The target is a SnoaL-like polyketide cyclase family protein from Mycobacteriales, or possibly one domain of it. The site is made mostly of proline-rich loops, with a few residues from neighbouring helices. The binder is a nanobody of 112 residues, numbered sequentially along the chain rather than by an antibody scheme.

Target sequence: MSSTTAHLANYPARYFAAWNQRDIDVALAVIADDIEWIDPSLPEPLTDRAGAKWFFESAWAAFPDIVFEPVGQPLVDERLGRVAHEWVMRGNYTGSGFPPGVEPTGNRFELGGCDVWNVDASGRAVRVRAFYDAGDFVRQLGLA

Starting nanobody: EVQLVESGGGLVQAGGSLRLSCVASGIGSSTDHMAWYRQPPGNERDWVATIFIDYFYYADSVKGRFTVSRDNAKNTLYLQMNSLEPEDTATYYCWDFLKDIWGQGTLVTVSS

Backbone model:
Amino acid sequence: MSSTTAHLANYPARYFAAWNQRDIDVALAVIADDIEWIDPSLPEPLTDRAGAKWFFESAWAAFPDIVFEPVGQPLVDERLGRVAHEWVMRGNYTGSGFPPGVEPTGNRFELGGCDVWNVDASGRAVRVRAFYDAGDFVRQLGLA
Amino acid sequence: EVQLVESGGGLVQAGGSLRLSCVASGIGSSTDHMAWYRQPPGNERDWVATIFIDYFYYADSVKGRFTVSRDNAKNTLYLQMNSLEPEDTATYYCWDFLKDIWGQGTLVTVSS
């Protein structure tokens, strides 16, 4: 495995660990300052660290026990400097603050998806694209 | 930069109806991530309703009386308020909670 391929292949584990540790400093260390973050639960991309910080913290506030579990091995596209990884996201909707005003339902959720990251030479994502069924997520949360 | 302008407030008798508007403008503006809050005189802001994508949520105190709708062509969010009570007297604000932008508010006074 080339050092570039190893660099990309190791990124998803760092990203999942950042989410699973719920430590904002660890999380911001895996994303670039001018991140482009595209997520089905967002109507438009996040474009900076302040937006990314908000997204991490809002998710942790609503889902204090959220965890991402990788499925299989990462899929590396060395030529384009990107890596993809399937995951299962699990947690309980027991926290509040998102959506604003809405009482948490206490519902457990379990949802499969995939992220694709473009990773720079310093090991930070310059682009995150998440793919999952947002409608199913909202239904599992008891919000639809 | 996103800007929000509320309108439609005024004086109305108890049992009456009023429709508030929130016009969103500027690059990146949207009605997909909005909330209505109200601030009664001398009190903190209270949650009224939240709109997220195609989902609508209401505070218990307004369920069945208030309805949120929107007109995407006009980039406008509406709050239809029916069966108004004096306790609904407040300045009503719309909030773009992803951009953290608030409107200036519109005053609703419900007389007994």

All structures and outcomes here are computed by a model, so they are plausible predictions that no measurement has verified. Each candidate adds mutations to the parent sequence, the best nanobody up to that point, and is compared with it.

Would the candidate with Y57F and L98R be predicted to bind better or worse than the starting nanobody? Better, and it becomes the parent sequence. In CDR2, Phe57 still rests against the target's Val102 and Leu143 but gives up the tyrosine's contact with Pro99 and its hydrogen bond to the Leu143 backbone. In CDR3, Arg98 keeps the target's Trp54 and leaves Pro43, while neighbouring Phe97 gains a backbone hydrogen bond to that tryptophan. A better-seated CDR3 may explain the gain, though neither mutation is tested alone.

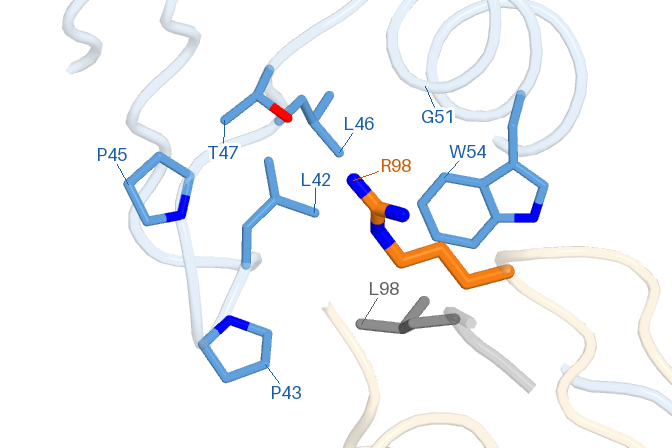
L98R is shown near the target's Pro43, Leu46 and Trp54, with the old side chain gray, the new one orange and target residues blue. Dashes in these pictures mark polar contacts in a single prediction; the text counts only contacts that most of the models share.

Do T31V, F52W, D54E and F97P together reduce predicted affinity? No, they leave it about as it is, and the parent sequence stays. The larger Trp52 in CDR2 adds contact with the target's Val138 and a hydrogen bond to the Ser41 backbone, but Pro97 loses the phenylalanine's contact with the target's Phe98. These effects may cancel. Binder positions 31 and 54 make no lasting contact before or after.

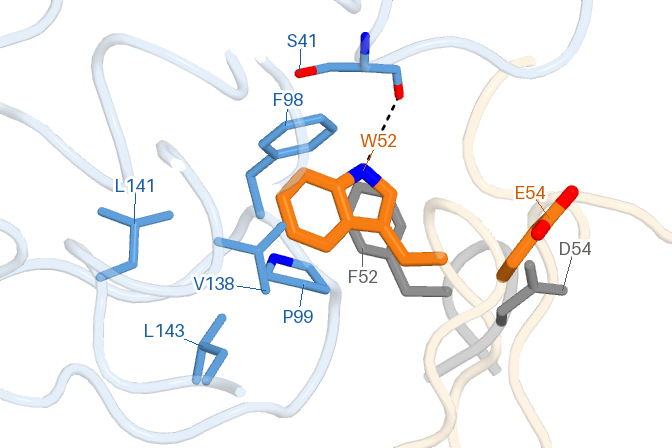
F52W and D54E are shown with the target's Ser41, Phe98, Pro99 and Val138.

If D32P, Y55W, F57Y and F97W were the only differences from the parent sequence, would modelled binding remain the same? Yes, roughly, and none is kept. The binder's Pro32 adds the target's Glu44, Trp55 adds Ala144, and Tyr57 restores the hydrogen bond to Leu143. Its Trp97 spreads across the target's Trp54 and the stretch from Phe98 to Pro100. The contacts do not explain why this broader interface brings no gain.

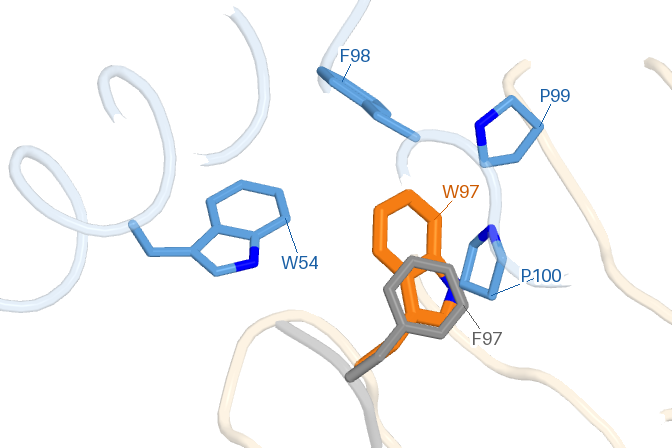
F97W is shown with the target's Trp54, Phe98, Pro99 and Pro100.

Would the S29K candidate be expected to bind better or worse than the parent sequence? Neither; about the same, so it is set aside. This CDR1 position has no persistent target contact as serine or lysine, so the new charge probably finds no partner.

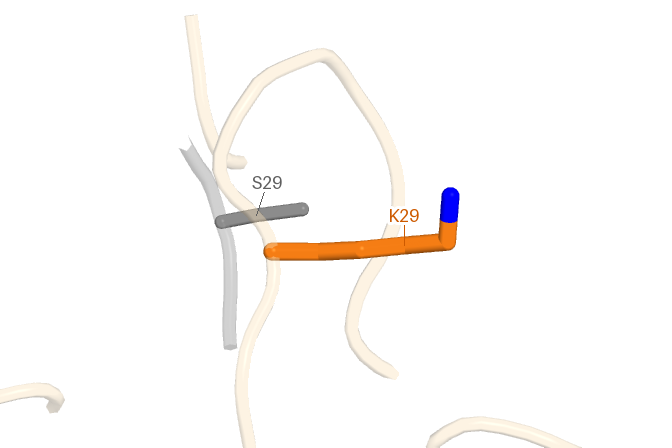
S29K is shown with no target residue near enough to draw.

Does pairing H33A with R98Y lower computed affinity? No, it stays about level, and the parent sequence is unchanged. The binder's Tyr98 lies along the target's Leu42, Pro43, Glu44, Leu46 and Trp54 and hydrogen bonds to the backbone from Glu44 to Leu46. In CDR1, however, Ala33 only grazes the target's Pro43, where histidine met both Pro43 and Trp54. A gain at one position may be paying for a gap at the other.

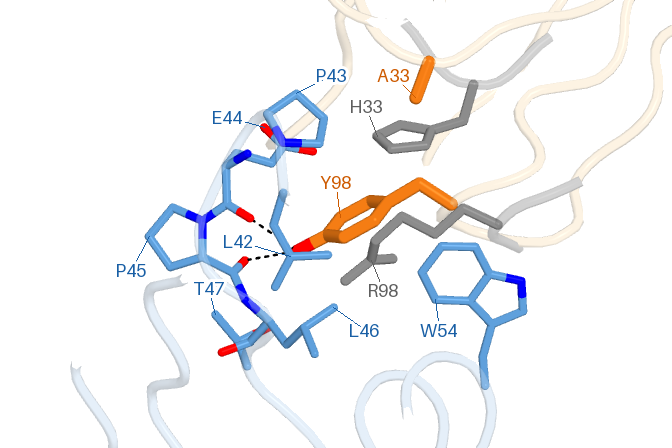
R98Y and H33A are shown with the target's Leu42 to Thr47 and Trp54.

With T50E and F52L as the only changes, would predicted binding hold steady? No, it would decrease, and the candidate is dropped. In the parent sequence, Thr50 in CDR2 hydrogen bonds to the backbone of the target's Pro100, and Phe52 lies against Phe98 and Pro99. The candidate docks differently, with Glu50 forming a salt bridge to the target's Arg14 and Leu52 touching Arg14, Val26 and Val30. The original, largely nonpolar patch probably accepts a charge or a lost aromatic ring poorly.

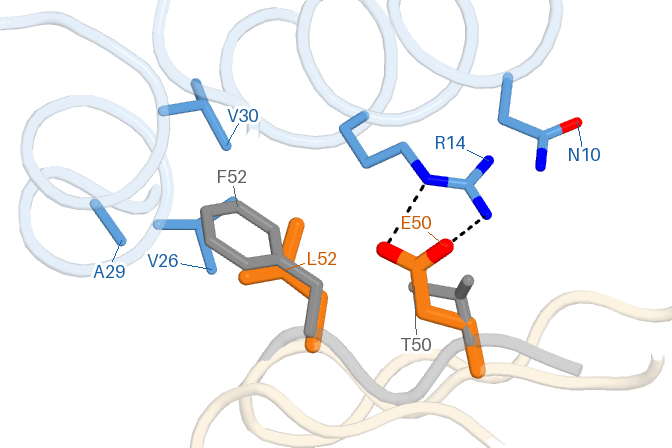
F52L and T50E are shown near the target's Arg14, Val26 and Val30, with the old binder superimposed on the new pose.

Would D32N with I53L be modelled as binding better or worse than the parent sequence? Better, and both are carried forward. In CDR1, Asn32 keeps the contact with the target's Pro43 while shedding a negative charge near its Glu44. In CDR2, Leu53 touches the target's Leu42 as well as the Ser41 and Pro43 that isoleucine reached. Less repulsion, a closer fit or both could be responsible.

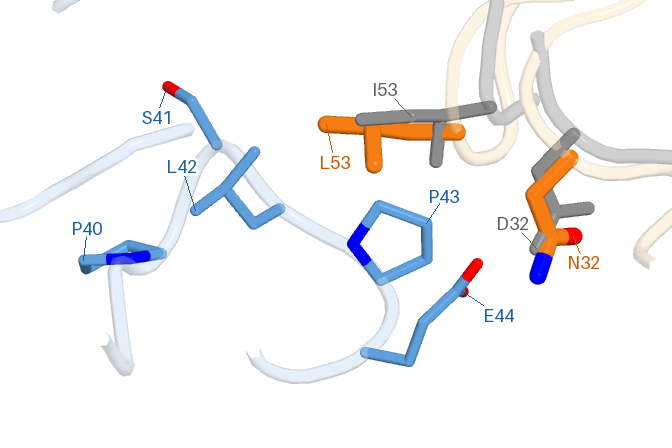
I53L and D32N are shown beside the target loop from Pro40 to Glu44.

Do S30N and F97P reduce predicted affinity? Yes, sharply, and the parent sequence stands. Asn30 in CDR1 hydrogen bonds to the target's Glu44, which serine scarcely reached. The binder's Pro97 loses the target's Phe98, and its Leu53 slips off Leu42. Since F97P also appears in an earlier neutral candidate, the proline alone is not a sufficient explanation for so large a drop.

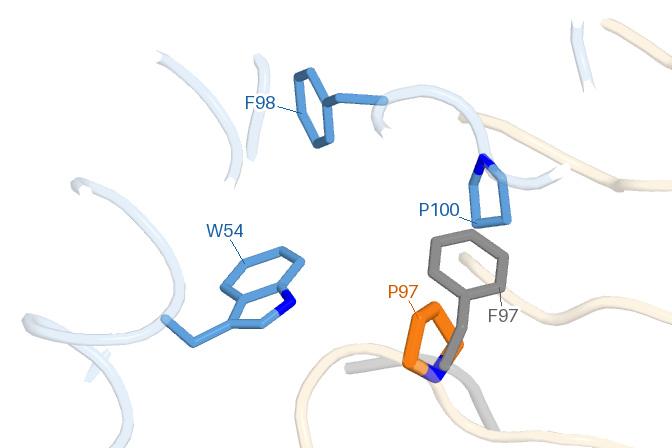
F97P is shown with the target's Trp54, Phe98 and Pro100.

If H33L were the only difference, would computed binding remain the same? No, it would increase, and Leu33 joins the parent sequence. The leucine keeps the target's Pro43 but, in this model, loses the histidine's contact with Trp54, so added contacts do not explain the gain. A nonpolar side chain may simply be cheaper to bury against proline than a polar histidine.

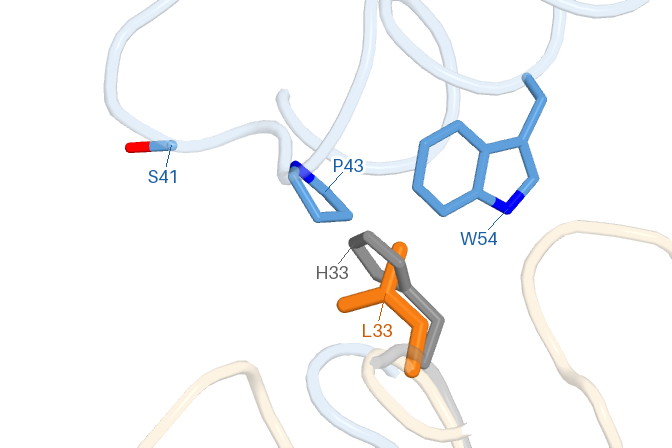
H33L is shown with the target's Ser41, Pro43 and Trp54.

Would a candidate with S29A, F52W, F97P and K99R be predicted to bind better or worse? Better, and it becomes the parent sequence. The binder's Trp52 extends from the target's Phe98 to Ser41, Pro99 and Val138, hydrogen bonding to the Ser41 backbone. Pro97 covers less than phenylalanine did but keeps the target's Pro100 and the backbone bond to Trp54. Ala29 makes no stable contact, and the binder's Arg99 loses the lysine's salt bridge to the target's Glu44, which now hydrogen bonds to Ser30 and Asn32 in CDR1. The binder's Leu33 also reaches the target's Phe98, perhaps making up for the smaller Pro97, which could be why F52W and F97P fare better in this setting. No single mutation can take the credit.

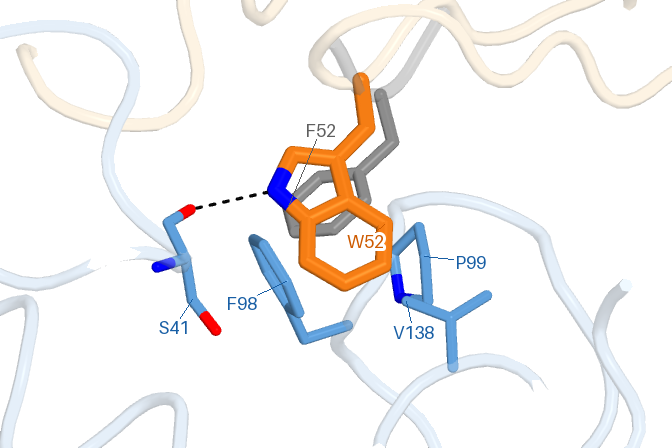
F52W is shown with the target's Ser41, Phe98, Pro99 and Val138.

Do N32V and L33D weaken expected affinity? Yes, and both are discarded. The binder's Val32 touches the target's Glu44 but cannot supply the asparagine's hydrogen bond. Asp33 keeps only the target's Pro43, whereas leucine in this parent sequence also meets Trp54 and Phe98. A carboxylate probably suits that hydrophobic cluster poorly.

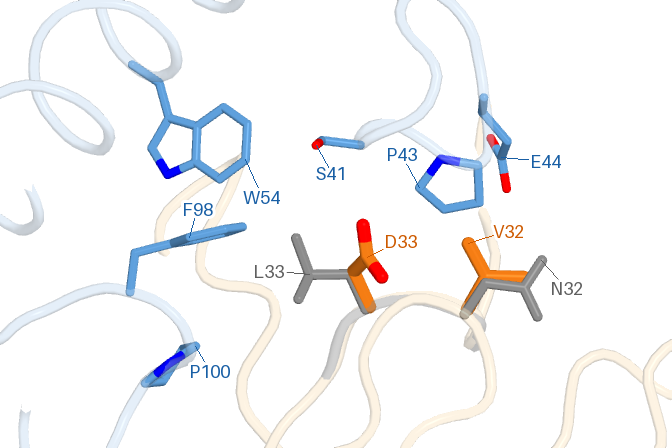
L33D and N32V are shown with the target's Pro43, Glu44, Trp54 and Phe98.

If only Y55R and P97K were changed, would modelled binding stay the same? No, it would fall steeply, so neither is kept. In CDR2, Arg55 retains the target's Val138 but loses Ala144. The binder's Lys97 touches the target's Trp54 and Pro100 without the backbone hydrogen bond to Trp54. Both put a positive charge against nonpolar surface with no salt bridge, which is likely to be costly.

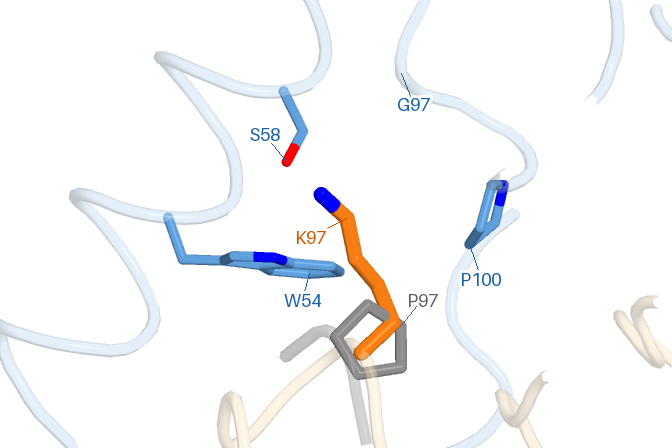
P97K is shown with the target's Trp54, Ser58, Gly97 and Pro100.

Would the L33P candidate be predicted to bind better or worse than the parent sequence? Neither; about the same, and leucine stays. Proline meets the same target residues, Pro43, Trp54 and Phe98, although the binder's Asn32 loses its hydrogen bond to Glu44. Nonpolar character seems to matter more here than exact shape.

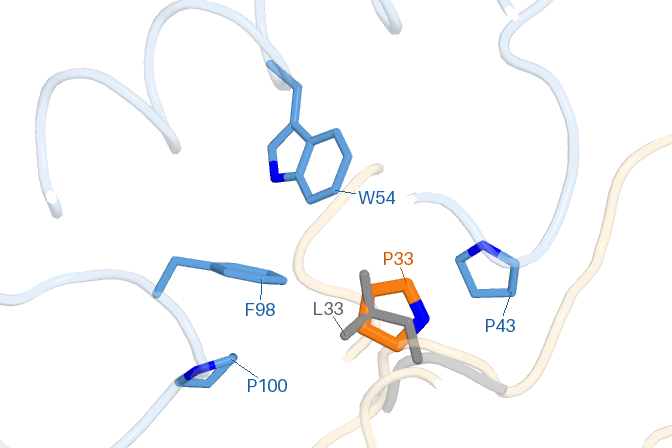
L33P is shown with the target's Pro43, Trp54, Phe98 and Pro100.

Does L53F reduce computed affinity? Yes, and it is not carried forward. The ring adds the target's Leu42 to Ser41 and Pro43, but the binder's Thr50 and framework Trp47 no longer sit snugly against the target's Pro100. Extra bulk at one loop may shift the nanobody away from the other.

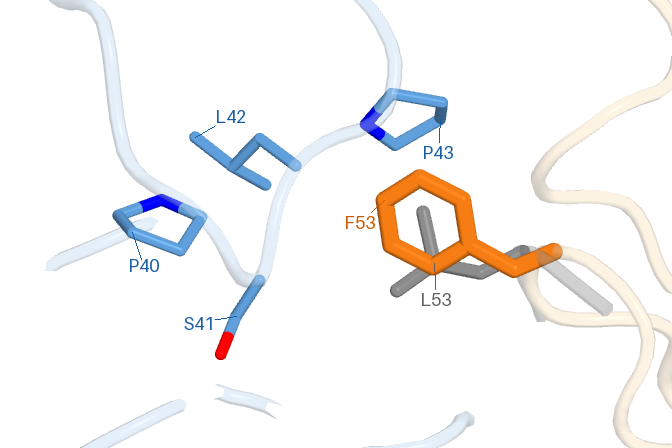
L53F is shown beside the target's Pro40, Ser41, Leu42 and Pro43.

With L53P and Y55M as the only differences, would predicted binding be unchanged? No, it would decrease greatly, and the parent sequence remains. The binder's Pro53 loses the target's Ser41, and Met55 loses Ala144. Farther off, the binder's Leu33 leaves Phe98, Trp47 loosens against Pro100, and Pro97 still touches Trp54 but loses its hydrogen bond. Such scattered losses suggest a distorted CDR2, perhaps from proline's restricted backbone.

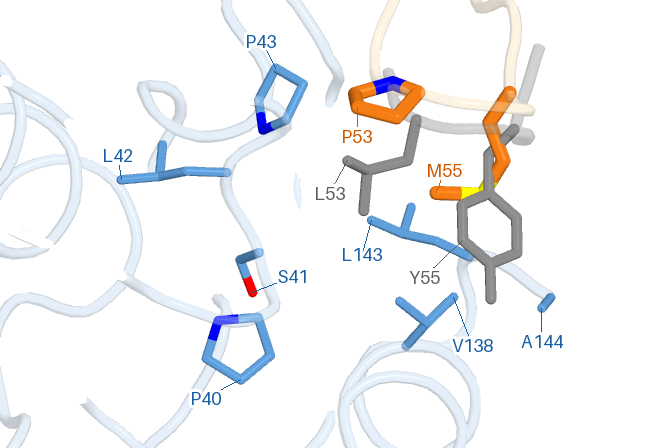
Y55M and L53P are shown with the target's Ser41, Pro43, Val138 and Ala144.

Would F57I with P97F be expected to bind better or worse? Worse, and the candidate is dropped. The binder's Ile57 keeps the target's Val102 but loses Pro99 and Leu143. Phe97 regains the target's Trp54 and Phe98 rings but lacks the backbone hydrogen bond, while the binder's Trp47 loses its hold on Pro100 and Asn32 its bond to Glu44. Earlier parent sequences tolerate Phe97, so the smaller residue at 57 is a plausible but unproven cause.

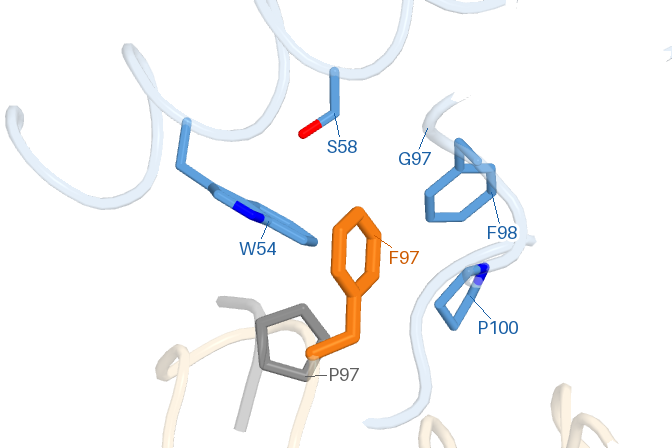
P97F is shown with the target's Trp54, Phe98 and Pro100.

Do T50K and F57V lower predicted affinity? Yes, severely, and neither is kept. The model cannot place this nanobody with confidence, so its contacts are unknown. In the parent sequence, Thr50 holds the target's Pro100 and Phe57 spans Pro99, Val102 and Leu143. A long charged side chain and a small branched one probably cannot replace that grip.

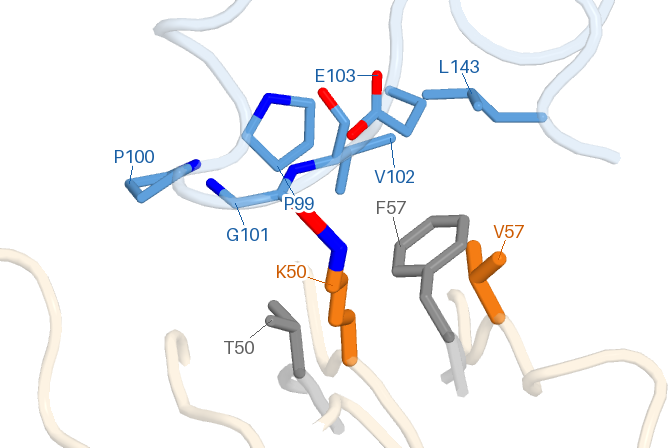
T50K and F57V are shown with the target's Pro99 to Glu103 and Leu143.

The best design overall carries S29A, D32N, H33L, F52W, I53L, Y57F, F97P, L98R and K99R. It is predicted to bind far better than the starting nanobody, with a confidently modelled interface.

Final nanobody: EVQLVESGGGLVQAGGSLRLSCVASGIGASTNLMAWYRQPPGNERDWVATIWLDYFFYADSVKGRFTVSRDNAKNTLYLQMNSLEPEDTATYYCWDPRRDIWGQGTLVTVSS

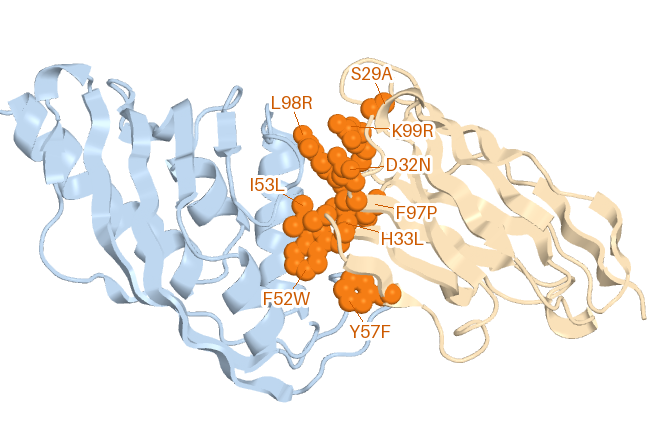
The final complex is shown with the target pale blue, the binder pale orange and the side chains that differ from the start as orange spheres.

The predictions favor a mostly nonpolar binder surface that holds both proline-rich loops at once. Around the target's Pro100, they favor the binder's Trp47 and a small Thr50, both hydrogen bonding to the backbone, supported by Trp95 and Pro97. Aromatic residues suit binder position 52, where tryptophan bridges the two loops, position 55 against the target's Val138 and Ala144, and position 57 against Val102 and Leu143.

Around the target's Pro43, they favor leucine or proline at binder position 33 and leucine at 53, with neutral hydrogen bond donors at 30 and 32 for the target's Glu44. The target's Trp54 is met by the backbone of binder residue 97 and by Arg98, which also reaches Pro45 and Leu46.

The predictions disfavor phenylalanine at binder position 53. On the less certain evidence of paired mutations, they also disfavor charges at 33, 50, 55 and 97, proline at 53, and the loss of aromatic rings at 52, 55 and 57. Added contacts appear to help only when the rest of the interface stays seated.